# Designing a minibinder against 7,8-dihydroneopterin aldolase

The target was bacterial 7,8-dihydroneopterin aldolase.

Target sequence: MAIDKITLKNMKFFAYHGVYEKERLEGQNFFIDVEMYLDLRKPGVTDNLEDTINYSDVYKLVQKITQGNSFKLIEKLAESISGEILSTFTRIETVKVRVRKPQAPIGGVLDWAEVEVERSAHGA

Starting binder sequence: HLSPRAQQIIRRLAQLRQDFINIKKATARGKADLKLFLRRLEAAKGDTAEEARVRAHIAEIRQFLAFLPEYREEAIQEYAELQRELAQQ

All structures and outcomes described here are computed predictions, and none has been tested by experiment.

## Round 1

The variant with tryptophan in place of binder Phe64, isoleucine in place of Leu68 and leucine in place of Glu74 showed greatly reduced predicted binding. Phe64 had rested against target Phe14, Tyr16 and Gln67, Leu68 had grazed that glutamine, and Glu74 had formed a salt bridge with target Lys64. The variant could not be placed reliably on the target. Crowding by tryptophan and the lost charge pair were both plausible causes, and the starting design was kept.

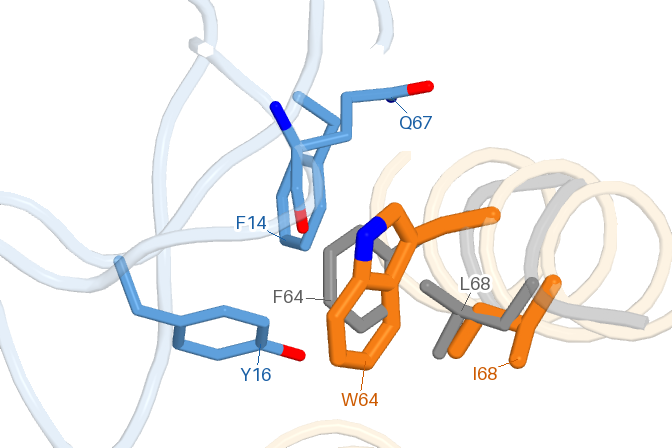
Binder Trp64 and Ile68 overlaid on the earlier pose near target Phe14, Tyr16 and Gln67, with old side chains gray, new ones orange and target residues blue. In every panel, a dashed line is a polar contact in that particular model; the text goes by what most predictions agree on, which may be fewer bonds.

## Round 2

Glutamine in place of binder Arg40, with valine in place of Glu60, was predicted to be highly unfavorable for binding. Arg40 had paired with target Glu26, while Glu60 had paired with target Lys12, leaned on Phe14 and hydrogen-bonded to Asn29. Neutral side chains cannot form salt bridges, which may explain why no convincing complex emerged. Neither swap was retained.

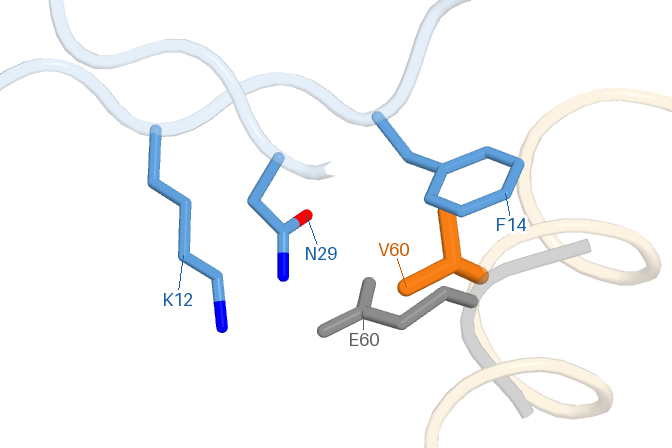
Valine in place of binder Glu60, overlaid on the earlier pose beside target Lys12, Phe14 and Asn29.

## Round 3

With methionine in place of Arg40, glutamine in place of Glu60 and lysine in place of Glu74, the binder was expected to bind far less strongly. The swaps removed the charged partners of target Glu26, Lys12 and Lys64, and the new lysine may have repelled the last of these. The binding mode became uncertain, and the starting design stood.

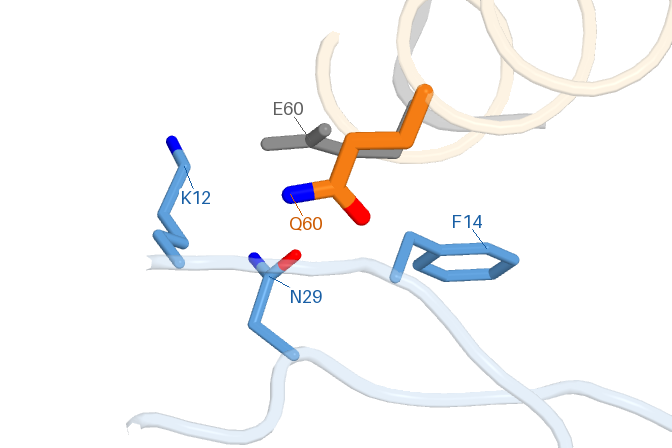
Glutamine in place of binder Glu60, overlaid on the earlier pose beside target Lys12, Phe14 and Asn29.

## Round 4

The variant with leucine in place of both binder Arg29 and Arg40 showed much weaker predicted binding. Arg29 had lain against target Tyr16 and hydrogen-bonded to the backbone of target Arg24, despite their like charges. Leucine could supply neither that bond nor the salt bridge to target Glu26, a likely reason why no dependable pose was found. Both arginines stayed.

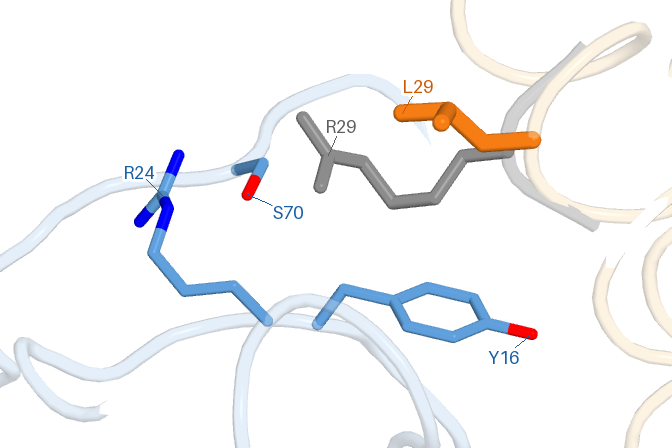
Leucine in place of binder Arg29, overlaid on the earlier pose near target Tyr16, Arg24 and Ser70.

## Round 5

Serine in place of binder Asn22, with tyrosine in place of His57, was strongly unfavorable for modelled binding. Asn22 had hydrogen-bonded to target Asn69, and His57 had touched target Phe14 while bonding to the backbone of Glu26. The longer tyrosine may have fitted poorly, but without a trustworthy complex neither swap could be singled out. Both were dropped.

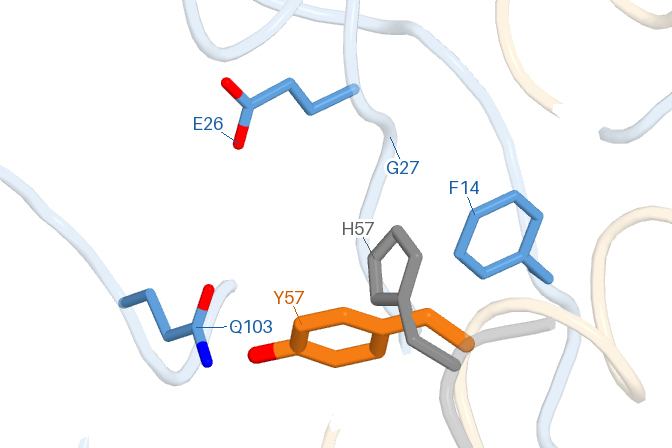
Tyrosine in place of binder His57, overlaid on the earlier pose near target Phe14, Glu26 and Gly27.

## Round 6

Given asparagine in place of Ile61 and tyrosine in place of Phe64, the binder was predicted to bind much less strongly. Both original residues had packed against target Phe14. Burying a polar amide or an extra hydroxyl beside that ring may have been costly, although the variant's placement was too doubtful to tell. It was set aside.

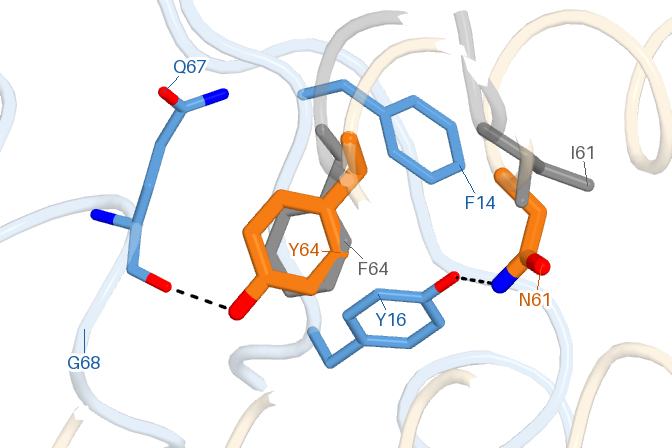
Tyrosine in place of binder Phe64 and asparagine in place of Ile61, near target Phe14, Tyr16 and Gln67.

## Round 7

The variant with valine in place of binder Asp33 and leucine in place of Phe64 showed sharply reduced predicted binding. Asp33 had hydrogen-bonded to target Tyr16 and touched Glu26. Valine lacks a polar group, and leucine offers no flat ring to target Phe14 and Tyr16, so either loss could explain the absence of a reliable pose. The starting design remained the best design so far.

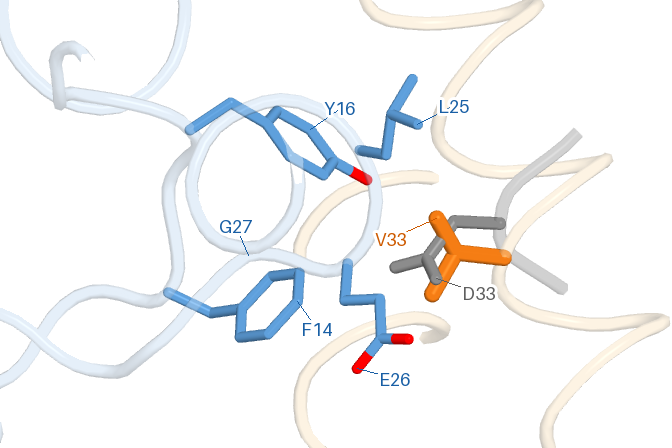
Valine in place of binder Asp33, near target Tyr16, Leu25 and Glu26.

## Round 8

Lysine in place of binder Asp33, arginine in place of Phe37 and isoleucine in place of Leu68 were together very unfavorable for predicted binding. Asp33 and Phe37 had both pressed against target Glu26. Positive charges might seem suited to that acid, but it already had a partner in binder Arg40, and the long chains may have disrupted close packing. No credible complex formed in the model, and the swaps were discarded.

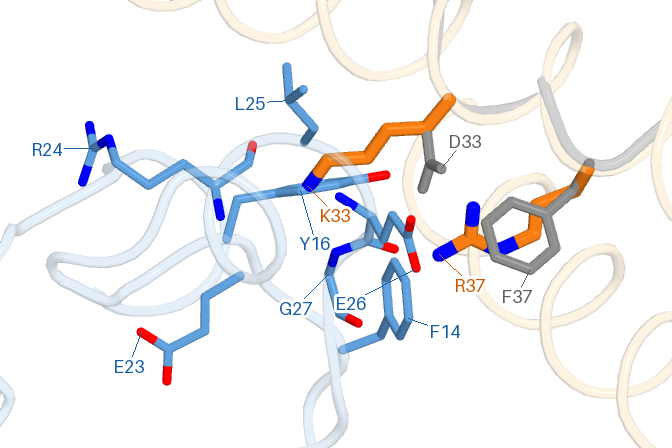
Lysine in place of binder Asp33 and arginine in place of Phe37, overlaid on the earlier pose near target Tyr16, Leu25 and Glu26.

## Round 9

With glutamine in place of Asn22 and histidine in place of Phe64, the binder was predicted to bind more strongly. His64 preserved the packing against target Phe14, Tyr16 and Gln67 and added a hydrogen bond to the Gln67 backbone. Gln22 only brushed target Gly68 and Asn69, giving up the bond to Asn69, and binder Arg29 lost its backbone bond. A ring that could both pack and hydrogen-bond probably outweighed these losses, though neither swap was tried alone. This variant became the best design so far.

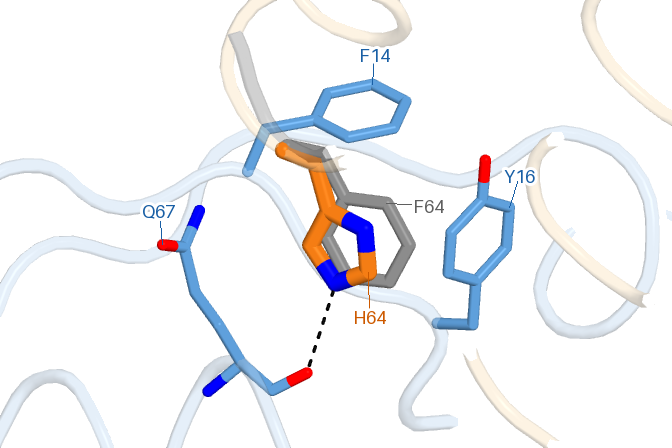
Histidine in place of binder Phe64, near target Phe14, Tyr16 and Gln67.

## Round 10

The variant with alanine in place of both binder Val54 and Gln63, and proline in place of Ala87, showed far weaker predicted binding than the best design so far. The hydrogen bond from binder Gln63 to target Gln67 disappeared, as did that from binder Glu60 to target Asn29. Positions 54 and 87 had no lasting contact with the target, so any effect there was presumably indirect, such as proline disturbing the helix. None was kept.

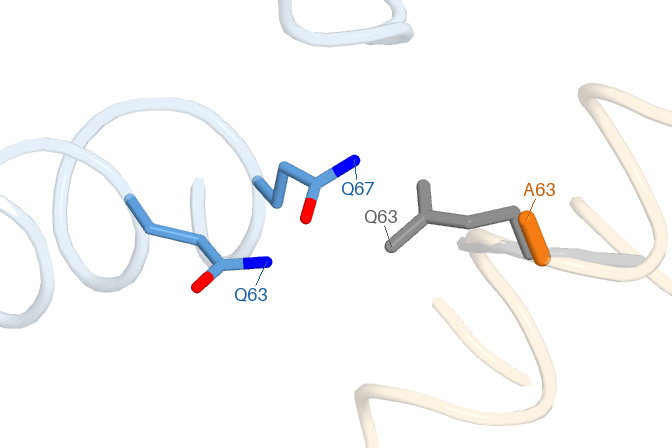
Alanine in place of binder Gln63, near the target's own Gln63 and Gln67.

## Round 11

Phenylalanine in place of binder Asp33, with aspartate in place of Glu74, was computed to be highly unfavorable for binding. Phe33 lay against target Leu25 and Glu26 but abandoned Tyr16, and binder Leu36 lost touch with Glu26. Glu74 had paired with target Lys60 and Lys64 in the best design so far, whereas the shorter Asp74 reached only Lys64. The new packing apparently could not repay the lost polar contacts, and the variant was rejected.

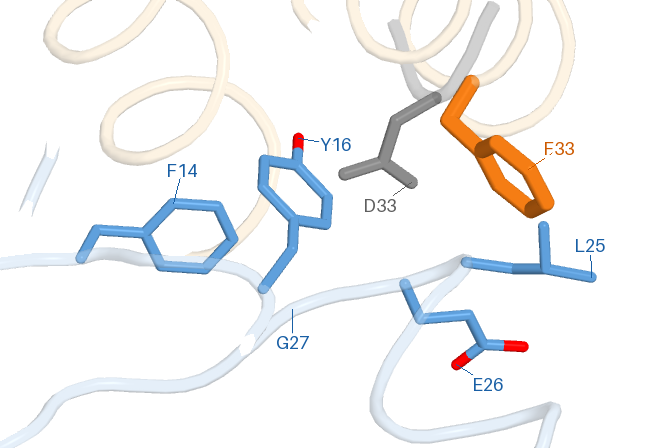
Phenylalanine in place of binder Asp33, near target Tyr16, Leu25 and Glu26.

## Round 12

Edited to carry histidine in place of Leu36, threonine in place of Gln63 and serine in place of Phe67, the binder was expected to bind far less strongly. Leu36 had contacted target Glu26, binder Gln63 had bonded to target Gln67, and Phe67 had covered target Gln63, Lys64 and Gln67. Serine was probably too small to cover that stretch of helix, though all three swaps may have mattered. The variant had no well-defined pose and was dropped.

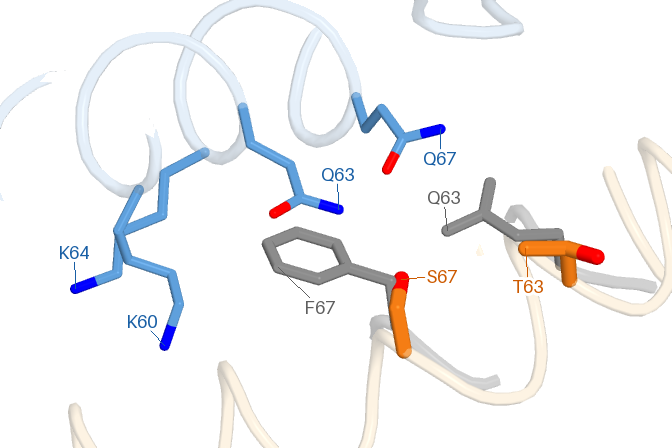
Serine in place of binder Phe67 and threonine in place of Gln63, overlaid on the earlier pose near target Gln63, Lys64 and Gln67.

## Round 13

The variant with lysine in place of binder Gln22, threonine in place of Ala26 and leucine in place of Phe67 showed greatly reduced modelled binding. Gln22 and Ala26 had only skimmed the target, making the loss of the Phe67 ring a natural suspect, although added charge or bulk could also have interfered. No reliable complex was obtained, and the round 9 design stood.

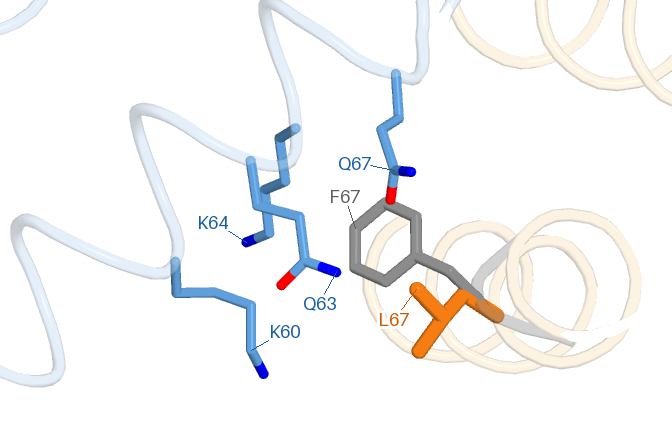
Leucine in place of binder Phe67, overlaid on the earlier pose near target Gln63, Lys64 and Gln67.

## Round 14

Asparagine in place of binder Ala26, serine in place of Asp33 and glutamine in place of Arg72 were together favorable for predicted binding. Where Ala26 had grazed target Gln67, Asn26 hydrogen-bonded to the backbone of target Gly68. Ser33 still touched target Tyr16 but now bonded to the backbone of Leu25 instead. Position 72 made no consistent contact before or after.

Nearby, binder Arg29 regained its bond to the backbone of target Arg24, and binder Leu36 shifted from target Glu26 to Leu25. Short polar side chains seemed to suit this exposed backbone, though the credit could not be divided. All three swaps entered the best design so far.

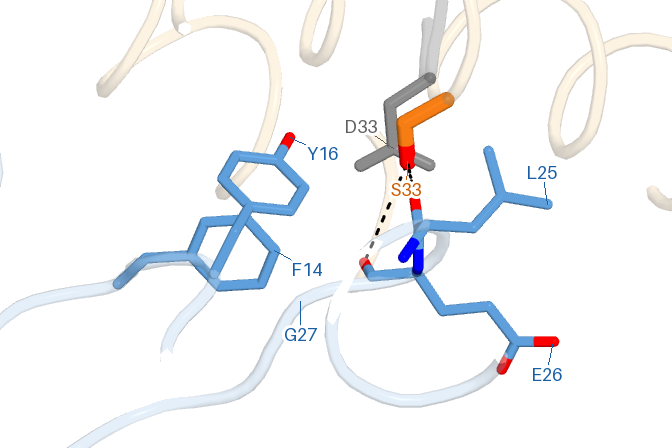
Serine in place of binder Asp33, near target Tyr16, Leu25 and Glu26.

## Round 15

With arginine in place of Ala28, alanine in place of Gly30 and glycine in place of Pro69, the binder was predicted to bind about as strongly as before. Ala30 packed against target Tyr16, which glycine had scarcely reached, while positions 28 and 69 stayed off the interface. Binder Asn26 also gained contact with target Asn69, and binder Ser33 a hydrogen bond to Tyr16. The contacts did not explain why these gains brought no benefit, and the round 14 design was kept.

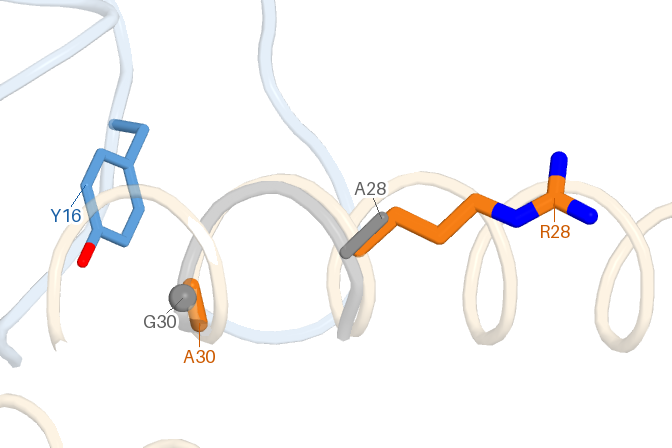
Alanine in place of binder Gly30 and arginine in place of Ala28, shown with target Tyr16.

## Round 16

The variant with tyrosine in place of binder Leu36 and phenylalanine in place of both Glu60 and Leu68 showed reduced predicted binding. Tyr36 spanned target Leu25 and Glu26, and Phe68 only brushed target Gln67 and Gly68. Phe60 lay against target Lys12, Phe14 and Asn29 but lacked the glutamate's salt bridge and hydrogen bond. Broader packing seemingly compensated only in part, and the swaps were not adopted.

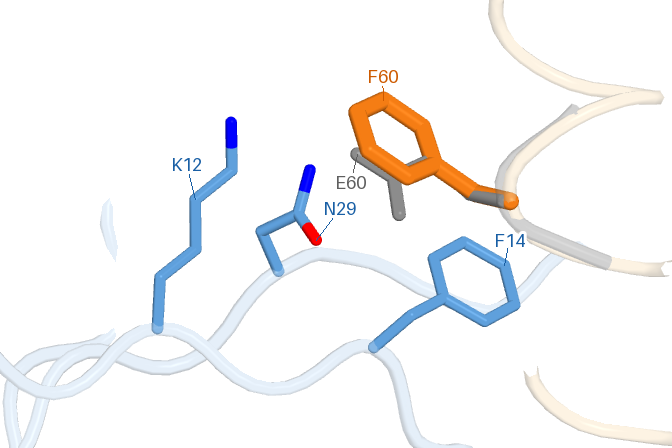
Phenylalanine in place of binder Glu60, near target Lys12, Phe14 and Asn29.

## Round 17

Valine in place of binder Ala32, phenylalanine in place of Leu68 and arginine in place of Tyr71 were predicted to be unfavorable for binding. Val32 made fuller contact with target Leu25, and Phe68 again stayed marginal. Tyr71 had rested on target Lys64 and Gly68, whereas Arg71 touched only the lysine and brought a like charge beside it. Binder Glu74 also lost its salt bridge to that lysine, suggesting that the arginine upset the local charge pairing. The best design so far was unchanged.

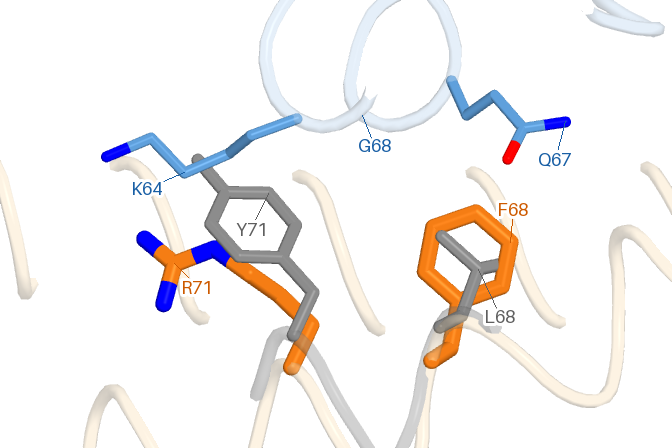
Arginine in place of binder Tyr71 and phenylalanine in place of Leu68, near target Lys64, Gln67 and Gly68.

## Round 18

Given lysine in place of Gly30, arginine in place of Glu60 and tyrosine in place of Phe67, the binder was expected to bind much less strongly. Arg60 reversed the charge that had paired with target Lys12, Lys30 may have crowded target Tyr16, and Tyr67 added a hydroxyl to a ring that had lain on the target helix. With no dependable pose, the share of each remained unknown, and none was carried forward.

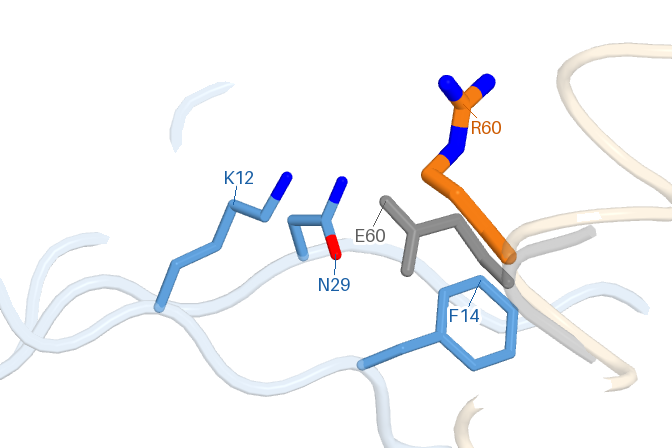
Arginine in place of binder Glu60, overlaid on the earlier pose beside target Lys12, Phe14 and Asn29.

## The final design

The round 14 design was the best overall, with predicted binding far better than at the start. It carried Gln22 and His64 from round 9, together with Asn26, Ser33 and Gln72.

Final binder sequence: HLSPRAQQIIRRLAQLRQDFIQIKKNTARGKASLKLFLRRLEAAKGDTAEEARVRAHIAEIRQHLAFLPEYQEEAIQEYAELQRELAQQ

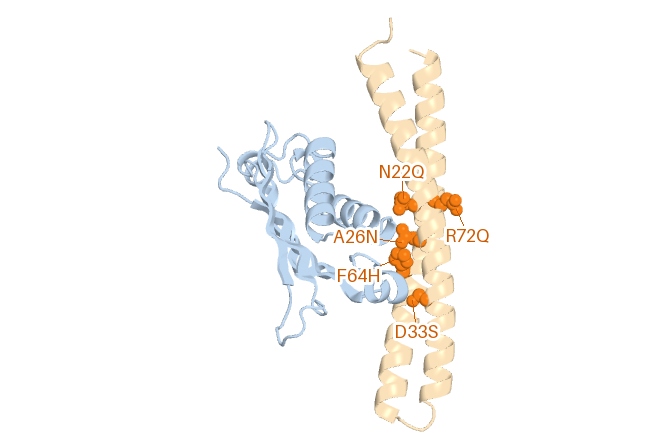
The final complex, with the target pale blue, the binder pale orange and side chains that differ from the start as orange spheres.

## What this target wants from a binder

The predictions favored close packing around target Phe14 and Tyr16, supplied by binder Arg29, His57, Ile61 and His64. Beside this core, they favored hydrophobic binder Leu36 and Phe37 against target Leu25 and Glu26, and aromatic binder Phe67 and Tyr71 along the target helix around Lys64.

They also favored polar side chains that reached the target backbone: binder Asn26 to Gly68, Arg29 to Arg24, Ser33 to Leu25, His57 to Glu26 and His64 to Gln67. Complementary charges completed the interface, with binder Arg40, Glu60 and Glu74 facing target Glu26, Lys12 and Lys64, respectively.

The predictions disfavored variants that removed those salt bridges, placed positive charge near the target lysines, replaced binder Phe67, or put a hydrophobic or long side chain at binder position 33. Because every round combined swaps, each of these preferences remains an inference.